A binder at this site on the DUF6894 domain-containing protein from Bradyrhizobium faces two kinds of chemistry. A loop presents three consecutive arginines flanked by glutamates, charges that are costly to strip of water. Beside it, a short strand and the start of a helix offer a largely nonpolar surface. All structures here were predicted, and effects on binding were inferred from them rather than measured.

Target: MSRFFFDLFFDRYVVLDPGGMLFEYPTSAAAAADELARHLLLMRSELRNSGSWIRVRDERRREVYRSSIDPDAAGGSTT

Starting antibody Fv, numbered sequentially along each chain: VH: QVQLQQSGTELVMPGASVKMSCKASGYTFTDYDMHWVKQRPGQGLEWIGSIYPDDGDTSHNEKFKGKATLTVDESSSTAYMQLSSLTSEDSAVYFCSRDGYEGFAMDYWGQGTSVTVSS VL: DIVLTQSPAILSVSPGERVSFSCRASQNLYNLLHWYQQRTNESPRLIIKYANQLLSGIPSRFSGSGSGTDFTLSINSVESEDIADYYCQQGGGNPLTFGGGTKLELK

This is the structural model for those sequences.
């Protein structure tokens, strides 16, 4: 079990996760990040077309994974 | 410039131990985990383990627990790996590599240390 | 352990051909899959991170695609300097594991 933190990158702001959550594997934390990103997209209209993402980091500040909040609107993915 | 400079070729007897080094330069040694990777001739890559130089915390592939011991010397920015009870299966090139802190990708690699266990 | 299966073991090509390298994972990696190039007598070199992100200094003829369990590295026009072994590596579980590699050689 390791602690992972879910930070929100929005425009030029960062909202750091102060508490984190415990997961056994990086892929488990990645799954949680994708779920959070989907939830935030539904709940917060200001995140649409914003190029925002969730960064998963561990206790050593290692970036483990990124989940784009509006991936179809961001420039990183094309159809 | 990030560089990882490894110690030279080792020719050793079965049953002996060998300790190899990986000297880091061009970045803050204590900020990034160091990995060790085995490559037998003509074969693929096998992760041995890693060490966090700041506190000496280690993680091992279960296959290498008891075989490989990972240590660091912060004052010289050097990581070490000791292999014990050597057999012919330990004949390989051993790499150190830096964890790039991006998805556990290894962004810089040493040149490798060749170990040959003679009969 | 997460098993990465690379196929084929050997790719034989002429310069200018398009080639693709396959890496299949035994479980969902999301995009936690990285590619390395290793030329003869050299150390591995990270060329693609997170399935599809080229490292600085890697020629644009290289690309990566896929997610989950199926990943592909492609070279759209092979050059002689691309002759090497290619490995995938997962960052999604412990222990970290590599694929068995694919050797790219000239016909």
């Amino acid at each position: 079990m390791s602690r992972f933190f879910f930070d929100l990158f929005f425009d030029r702001y960062v909202v750091l996760d102060p508490g984190g959550m415990l997961f056994e594997y990086p892929t488990s934390a990645a799954a949680a990040a994708d779920e959070l990103a989907r939830h935030l997209l539904l709940m917060r209209s200001e995140l649409r077309n914003s190029g925002s993402w969730i960064r998963v980091r561990d206790e050593r500040r290692r970036e483990v994974y990124r989940s784009s909040i509006d991936p179809d609107a961001a420039g990183g993915s094309t159809t | 410039q990030v560089q990882l400079q490894q110690s030279g070729t080792e020719l050793v007897m079965p049953g002996a131990s060998v300790k190899m080094s990986c000297k880091a330069s061009g970045y803050t040694f204590t900020d990034y985990d160091m990995h060790w990777v085995k490559q037998r001739p003509g074969q693929g890559l096998e992760w041995i383990g890693s060490i966090y130089p700041d506190d000496g915390d280690t993680s091992h592939n279960e296959k290498f627990k008891g075989k490989a011991t990972l240590t660091v010397d912060e004052s010289s920015s050097t990581a070490y790996m000791q292999l014990s009870s050597l057999t012919s299966e330990d004949s390989a090139v051993y790499f150190c590599s830096r964890d790039g802190y991006e998805g556990f990708a290894m962004d810089y690699w040493g040149q490798g240390t060749s170990v040959t266990v003679s009969s | 352990d997460i098993v990465l299966t690379q196929s084929p073991a050997i790719l034989s090509v002429s310069p200018g051909e398009r080639v693709s390298f396959s890496c299949r994972a035994s479980q969902n990696l999301y995009n936690l899959l990285h590619w390395y190039q290793q030329r003869t007598n050299e150390s591995p070199r990270l060329i693609i991170k997170y399935a599809n992100q080229l490292l600085s200094g890697i020629p644009s003829r290289f690309s990566g695609s896929g997610s989950g369990t199926d990943f592909t590295l492609s070279i759209n026009s092979v050059e002689s300097e691309d002759i090497a072994d290619y490995y995938c590596q997962q960052g999604g579980g412990n222990p970290l594991t590599f694929g068995g590699g694919t050797k790219l050689e000239l016909k």

## Step 1: Heavy-chain Y101R

Y101R, in CDR-H3, was predicted to boost binding. The tyrosine had packed against target R60 and R62. Arginine kept the R62 contact and the backbone hydrogen bond to target E63, and added hydrogen bonds to the backbone of R60 and R61. Reaching those carbonyls may have outweighed the extra positive charge. This became the working design.

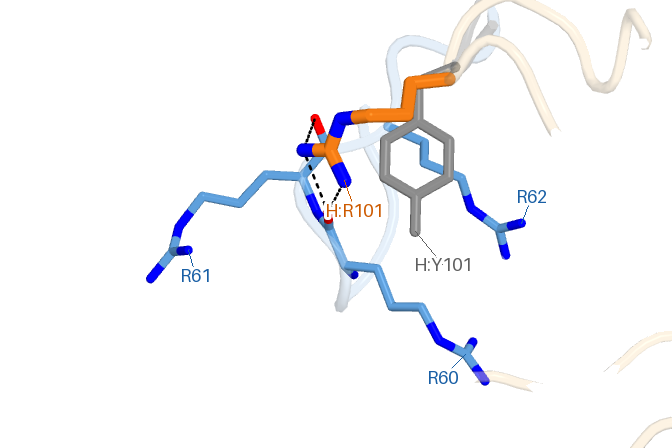
Heavy-chain Y101R beside target R60, R61 and R62, with the old side chain gray, the new one orange and target residues blue. Dashes in these pictures mark polar contacts in a single prediction; the text goes by what most predictions agree on, which may be fewer bonds.

## Step 2: Heavy-chain G103D

The calculation strongly disfavored G103D, also in CDR-H3, and gave no reliable complex. The glycine's backbone had hydrogen-bonded to that of target E63. An aspartate probably crowded this close approach and brought acid near acid.

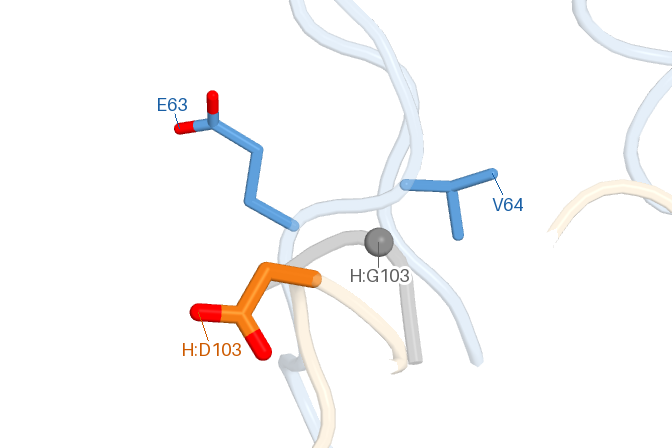
Heavy-chain G103D overlaid on the earlier pose, near target E63 and V64.

## Step 3: Heavy-chain D33T/F104I

The calculation favored D33T/F104I, and both substitutions were carried forward. In CDR-H1, threonine traded salt bridges with target R60 and R62 for a hydrogen bond to R60. In CDR-H3, isoleucine still packed against target P26 and R62 but lost V64.

Nearby, heavy-chain D31 gained a salt bridge to target R61 and heavy-chain S50 a hydrogen bond to target R60, while heavy-chain R101 lost its bonds to both backbones. The arginine loop may have found a better arrangement, though this step could not credit either substitution alone.

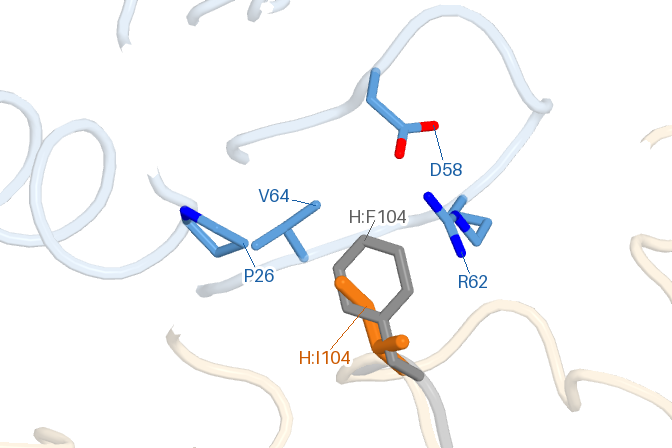
Heavy-chain F104I among target P26, D58, R62 and V64.

## Step 4: Heavy-chain I104V

I104V was predicted to diminish binding sharply, leaving the pose uncertain. Valine is just one carbon smaller, but it may have been too short to span target P26 and R62 as isoleucine and phenylalanine had.

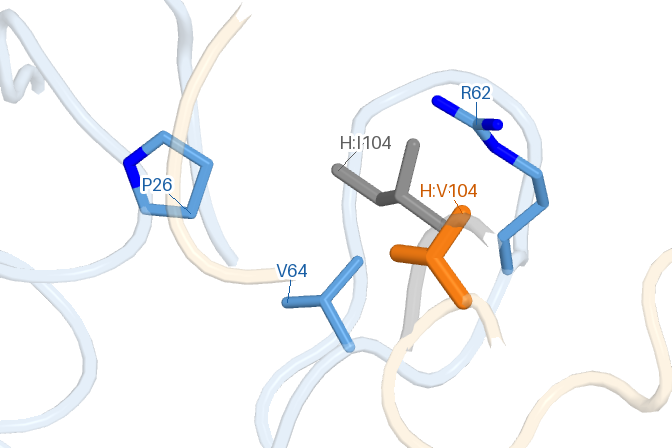
Heavy-chain I104V near target P26, R62 and V64.

## Step 5: Heavy-chain G103I

G103I was heavily disfavored by the calculation, with no dependable binding mode. Since a neutral side chain fared like aspartate, charge alone was an unlikely explanation. The backbone pairing with target E63 probably needed glycine's smallness or flexibility.

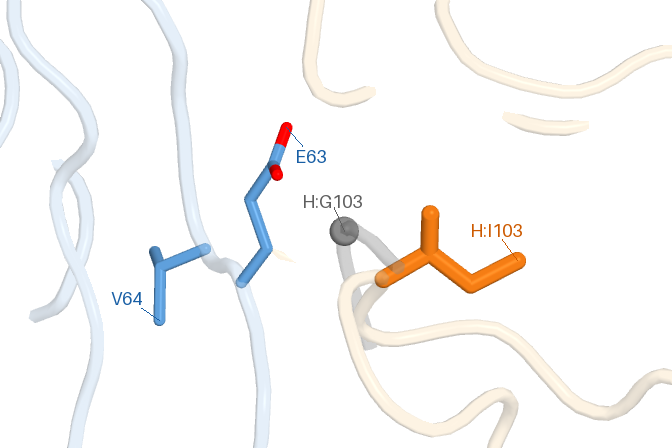
Heavy-chain G103I superposed on the earlier pose, beside target E63 and V64.

## Step 6: Light-chain Y30V/N31D

Together, Y30V/N31D in CDR-L1 were predicted to diminish binding greatly, and the complex could not be placed reliably. The tyrosine had covered target T27, A30, A31 and Y65, while the asparagine also leaned on Y65. Valine would cover less, and aspartate would add charge near target D34, so either could have been responsible.

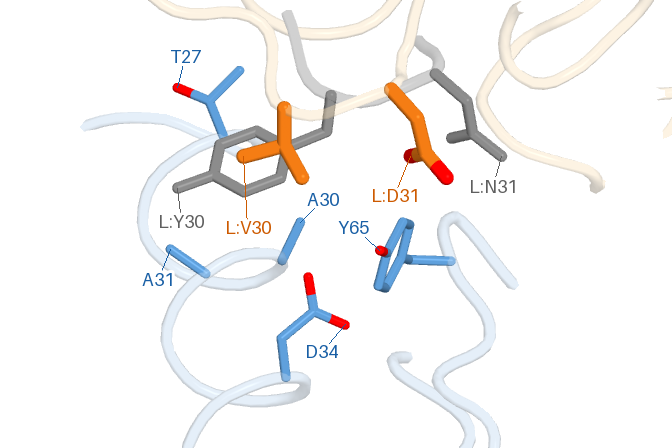
Light-chain Y30V/N31D with target T27, A30, A31, D34 and Y65.

## Step 7: Heavy-chain Y52N and light-chain Y50T

The calculation strongly disfavored Y52N/Y50T and settled on no convincing pose. Heavy-chain Y52, in CDR-H2, had packed against target R60 and hydrogen-bonded to R61. Light-chain Y50, in CDR-L2, had bonded to the backbone of target E63 and V64. Both replacements were polar but probably too short, and their effects could not be separated.

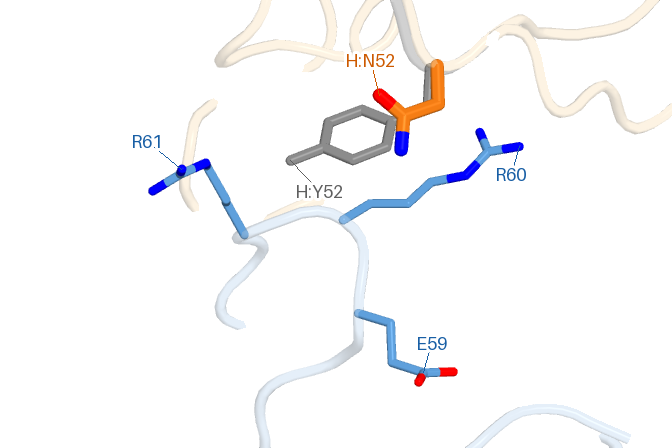
Heavy-chain Y52N laid onto the earlier pose, near target E59, R60 and R61.

## Step 8: Heavy-chain Y52H and light-chain N28I

A large predicted drop in binding followed Y52H/N28I, again without a trustworthy complex. Light-chain N28, in CDR-L1, had only grazed target T27. Suspicion therefore fell on the histidine, which lacks tyrosine's reach toward target R61, although neither substitution was tested alone.

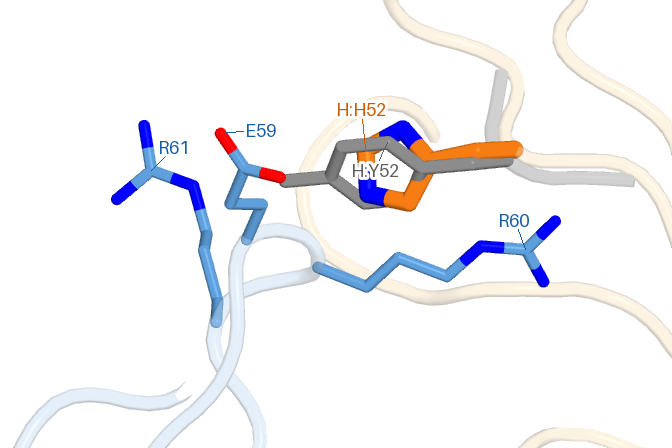
Heavy-chain Y52H overlaid on the earlier pose, with target E59, R60 and R61.

## Step 9: Light-chain G92F

G92F, in CDR-L3, was strongly disfavored by the calculation, which left the docking unresolved. The glycine had hydrogen-bonded through its backbone to both the backbone and side chain of target T27. A phenyl ring probably could not fit so close to the helix.

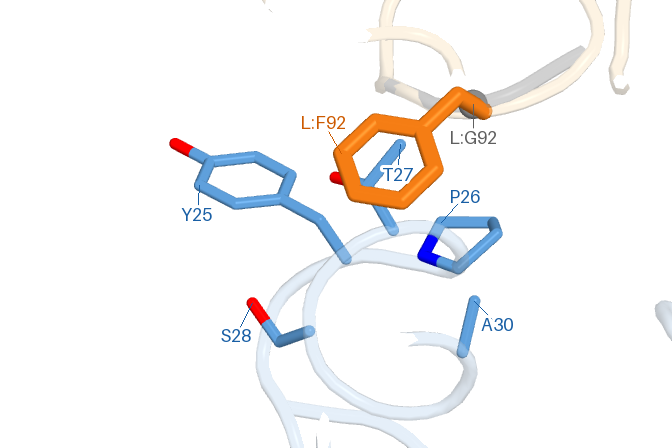
Light-chain G92F superposed on the earlier pose, near target Y25, P26, T27, S28 and A30.

## Step 10: Light-chain Y30F

Removing a hydroxyl with Y30F was predicted to boost binding, and the working design took it on. The ring packed against the same target residues, T27, A30, A31 and Y65, so the contacts did not explain the gain. Perhaps phenylalanine avoided burying an unpartnered polar group.

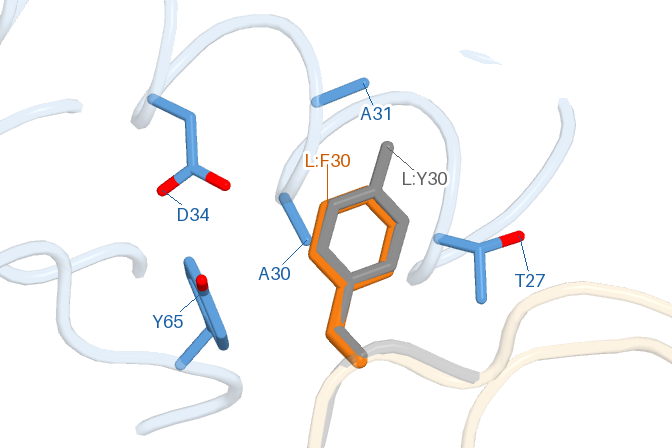
Light-chain Y30F against target T27, A30, A31, D34 and Y65.

## Step 11: Heavy-chain Y52F

Y52F was predicted to diminish binding steeply. The ring packed on target R60 and R61, but the hydrogen bond to R61 disappeared. Heavy-chain D54 gained a salt bridge to that arginine, while heavy-chain D31 stopped packing on it and heavy-chain I104 lost target P26. Unlike the hydroxyl at light-chain position 30, this one had a partner, and it may have positioned the arginine loop.

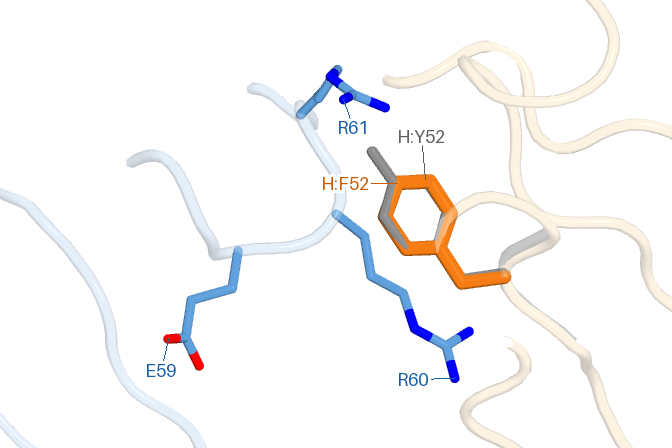
Heavy-chain Y52F beside target E59, R60 and R61.

## Step 12: Heavy-chain T33D

The calculation strongly disfavored the reversion T33D, which gave no credible pose. Threonine had packed against and hydrogen-bonded to target R60. Aspartate had formed salt bridges here in the starting antibody, so the preference for threonine probably depended on the substitutions made since.

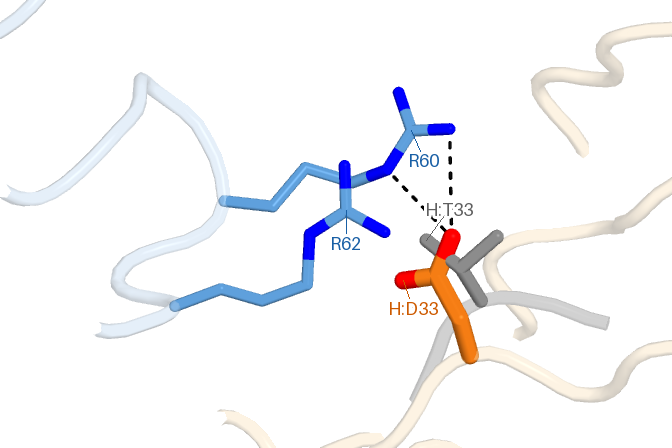
Heavy-chain T33D with target R60 and R62.

## Step 13: Light-chain Y50N

With Y50N, predicted binding was greatly diminished. The hydrogen bonds to the backbone of target E63 and V64 vanished, and asparagine merely brushed target L16. Light-chain N31 also lost its packing on target Y65. As with threonine earlier, a short polar side chain apparently could not replace tyrosine's reach.

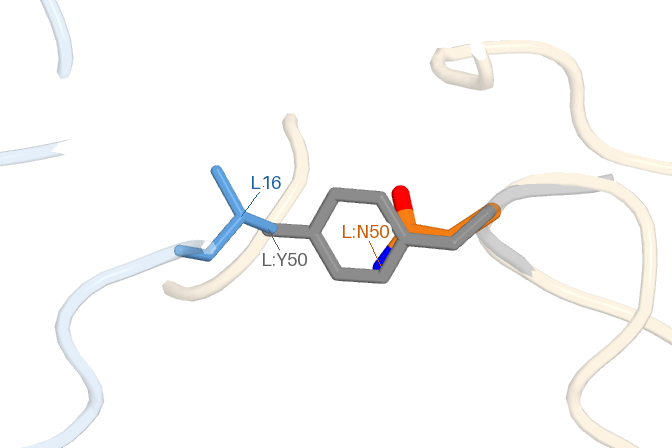
Light-chain Y50N near target L16, with the old binder laid onto the new pose.

## Step 14: Light-chain G93F

G93F, in CDR-L3, was heavily disfavored by the calculation and yielded no well-defined complex. The glycine had made only glancing contact with target Y25 and P26. That did little to explain the loss, though a ring may have clashed or distorted the loop.

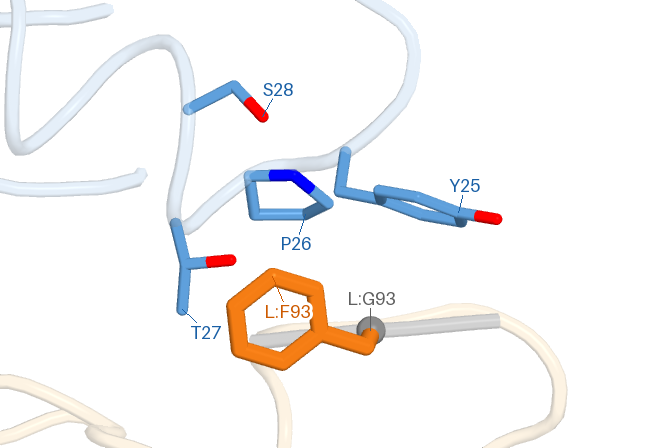
Light-chain G93F overlaid on the earlier pose, near target Y25, P26, T27 and S28.

## Step 15: Heavy-chain D99E

Although it kept the charge, D99E in CDR-H3 was predicted to diminish binding sharply. Glutamate retained the packing and salt bridge with target R62, but its extra length seemed to shift its neighbors. Heavy-chain D31 lost packing on target R61, and heavy-chain T33 and S50 lost their packing and hydrogen bond, respectively, with target R60. Heavy-chain E102 also came close to the like-charged target E63.

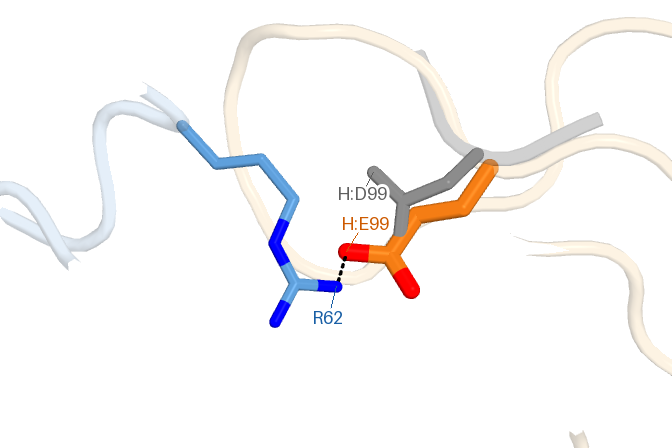
Heavy-chain D99E beside target R62.

## Step 16: Heavy-chain R101Y

The reversion R101Y was strongly disfavored by the calculation, with no reliable pose. Arginine had packed on target R61 and R62, despite the like charge, and kept its backbone bond to E63. Its early hydrogen bonds to the target loop were already gone, so its advantage may have lain in a long, flexible shape.

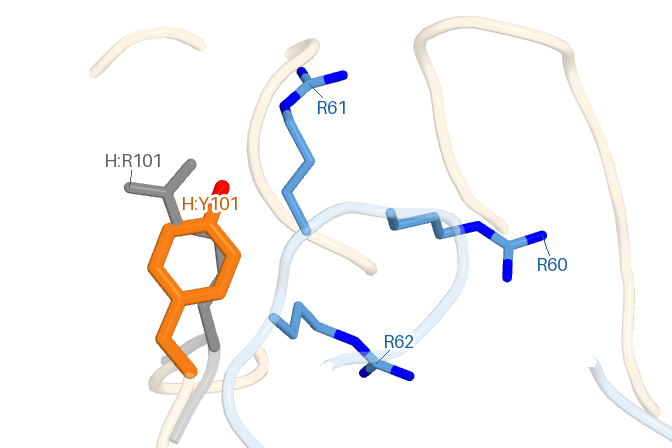
Heavy-chain R101Y among target R60, R61 and R62.

## What the target wants

The best design came from step 10, combining heavy-chain D33T/Y101R/F104I with light-chain Y30F. It was predicted to bind far better than the starting antibody, with a confidently modelled interface.

Final design: VH: QVQLQQSGTELVMPGASVKMSCKASGYTFTDYTMHWVKQRPGQGLEWIGSIYPDDGDTSHNEKFKGKATLTVDESSSTAYMQLSSLTSEDSAVYFCSRDGREGIAMDYWGQGTSVTVSS VL: DIVLTQSPAILSVSPGERVSFSCRASQNLFNLLHWYQQRTNESPRLIIKYANQLLSGIPSRFSGSGSGTDFTLSINSVESEDIADYYCQQGGGNPLTFGGGTKLELK

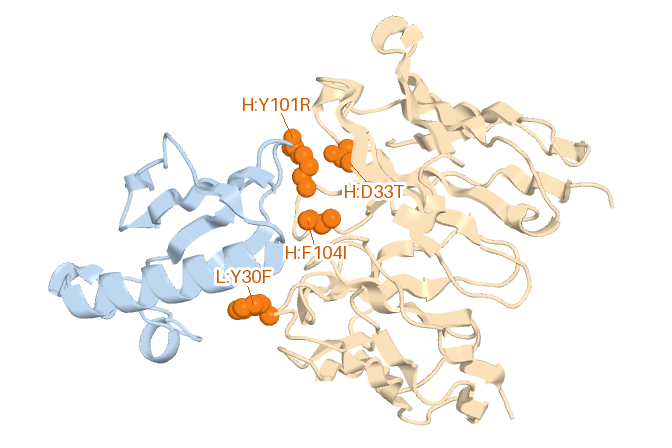
The final complex, with the target pale blue, the binder pale orange and side chains differing from the start as orange spheres.

At target R60 to R62, the predictions favored precise placement over added negative charge. Heavy-chain D31, D57 and D99 supplied salt bridges, T33, S50 and Y52 supplied hydrogen bonds, and R101 lay against the arginines. On the less polar surface, they favored heavy-chain I104 on target P26 and light-chain F30 across the helix and target Y65. Light-chain Y50 bonded to the target backbone at E63 and V64.

The predictions argued against replacing the glycines at heavy-chain 103 and light-chain 92 and 93 with larger residues, shortening heavy-chain I104, lengthening heavy-chain D99, or giving up a tyrosine whose hydroxyl had a partner.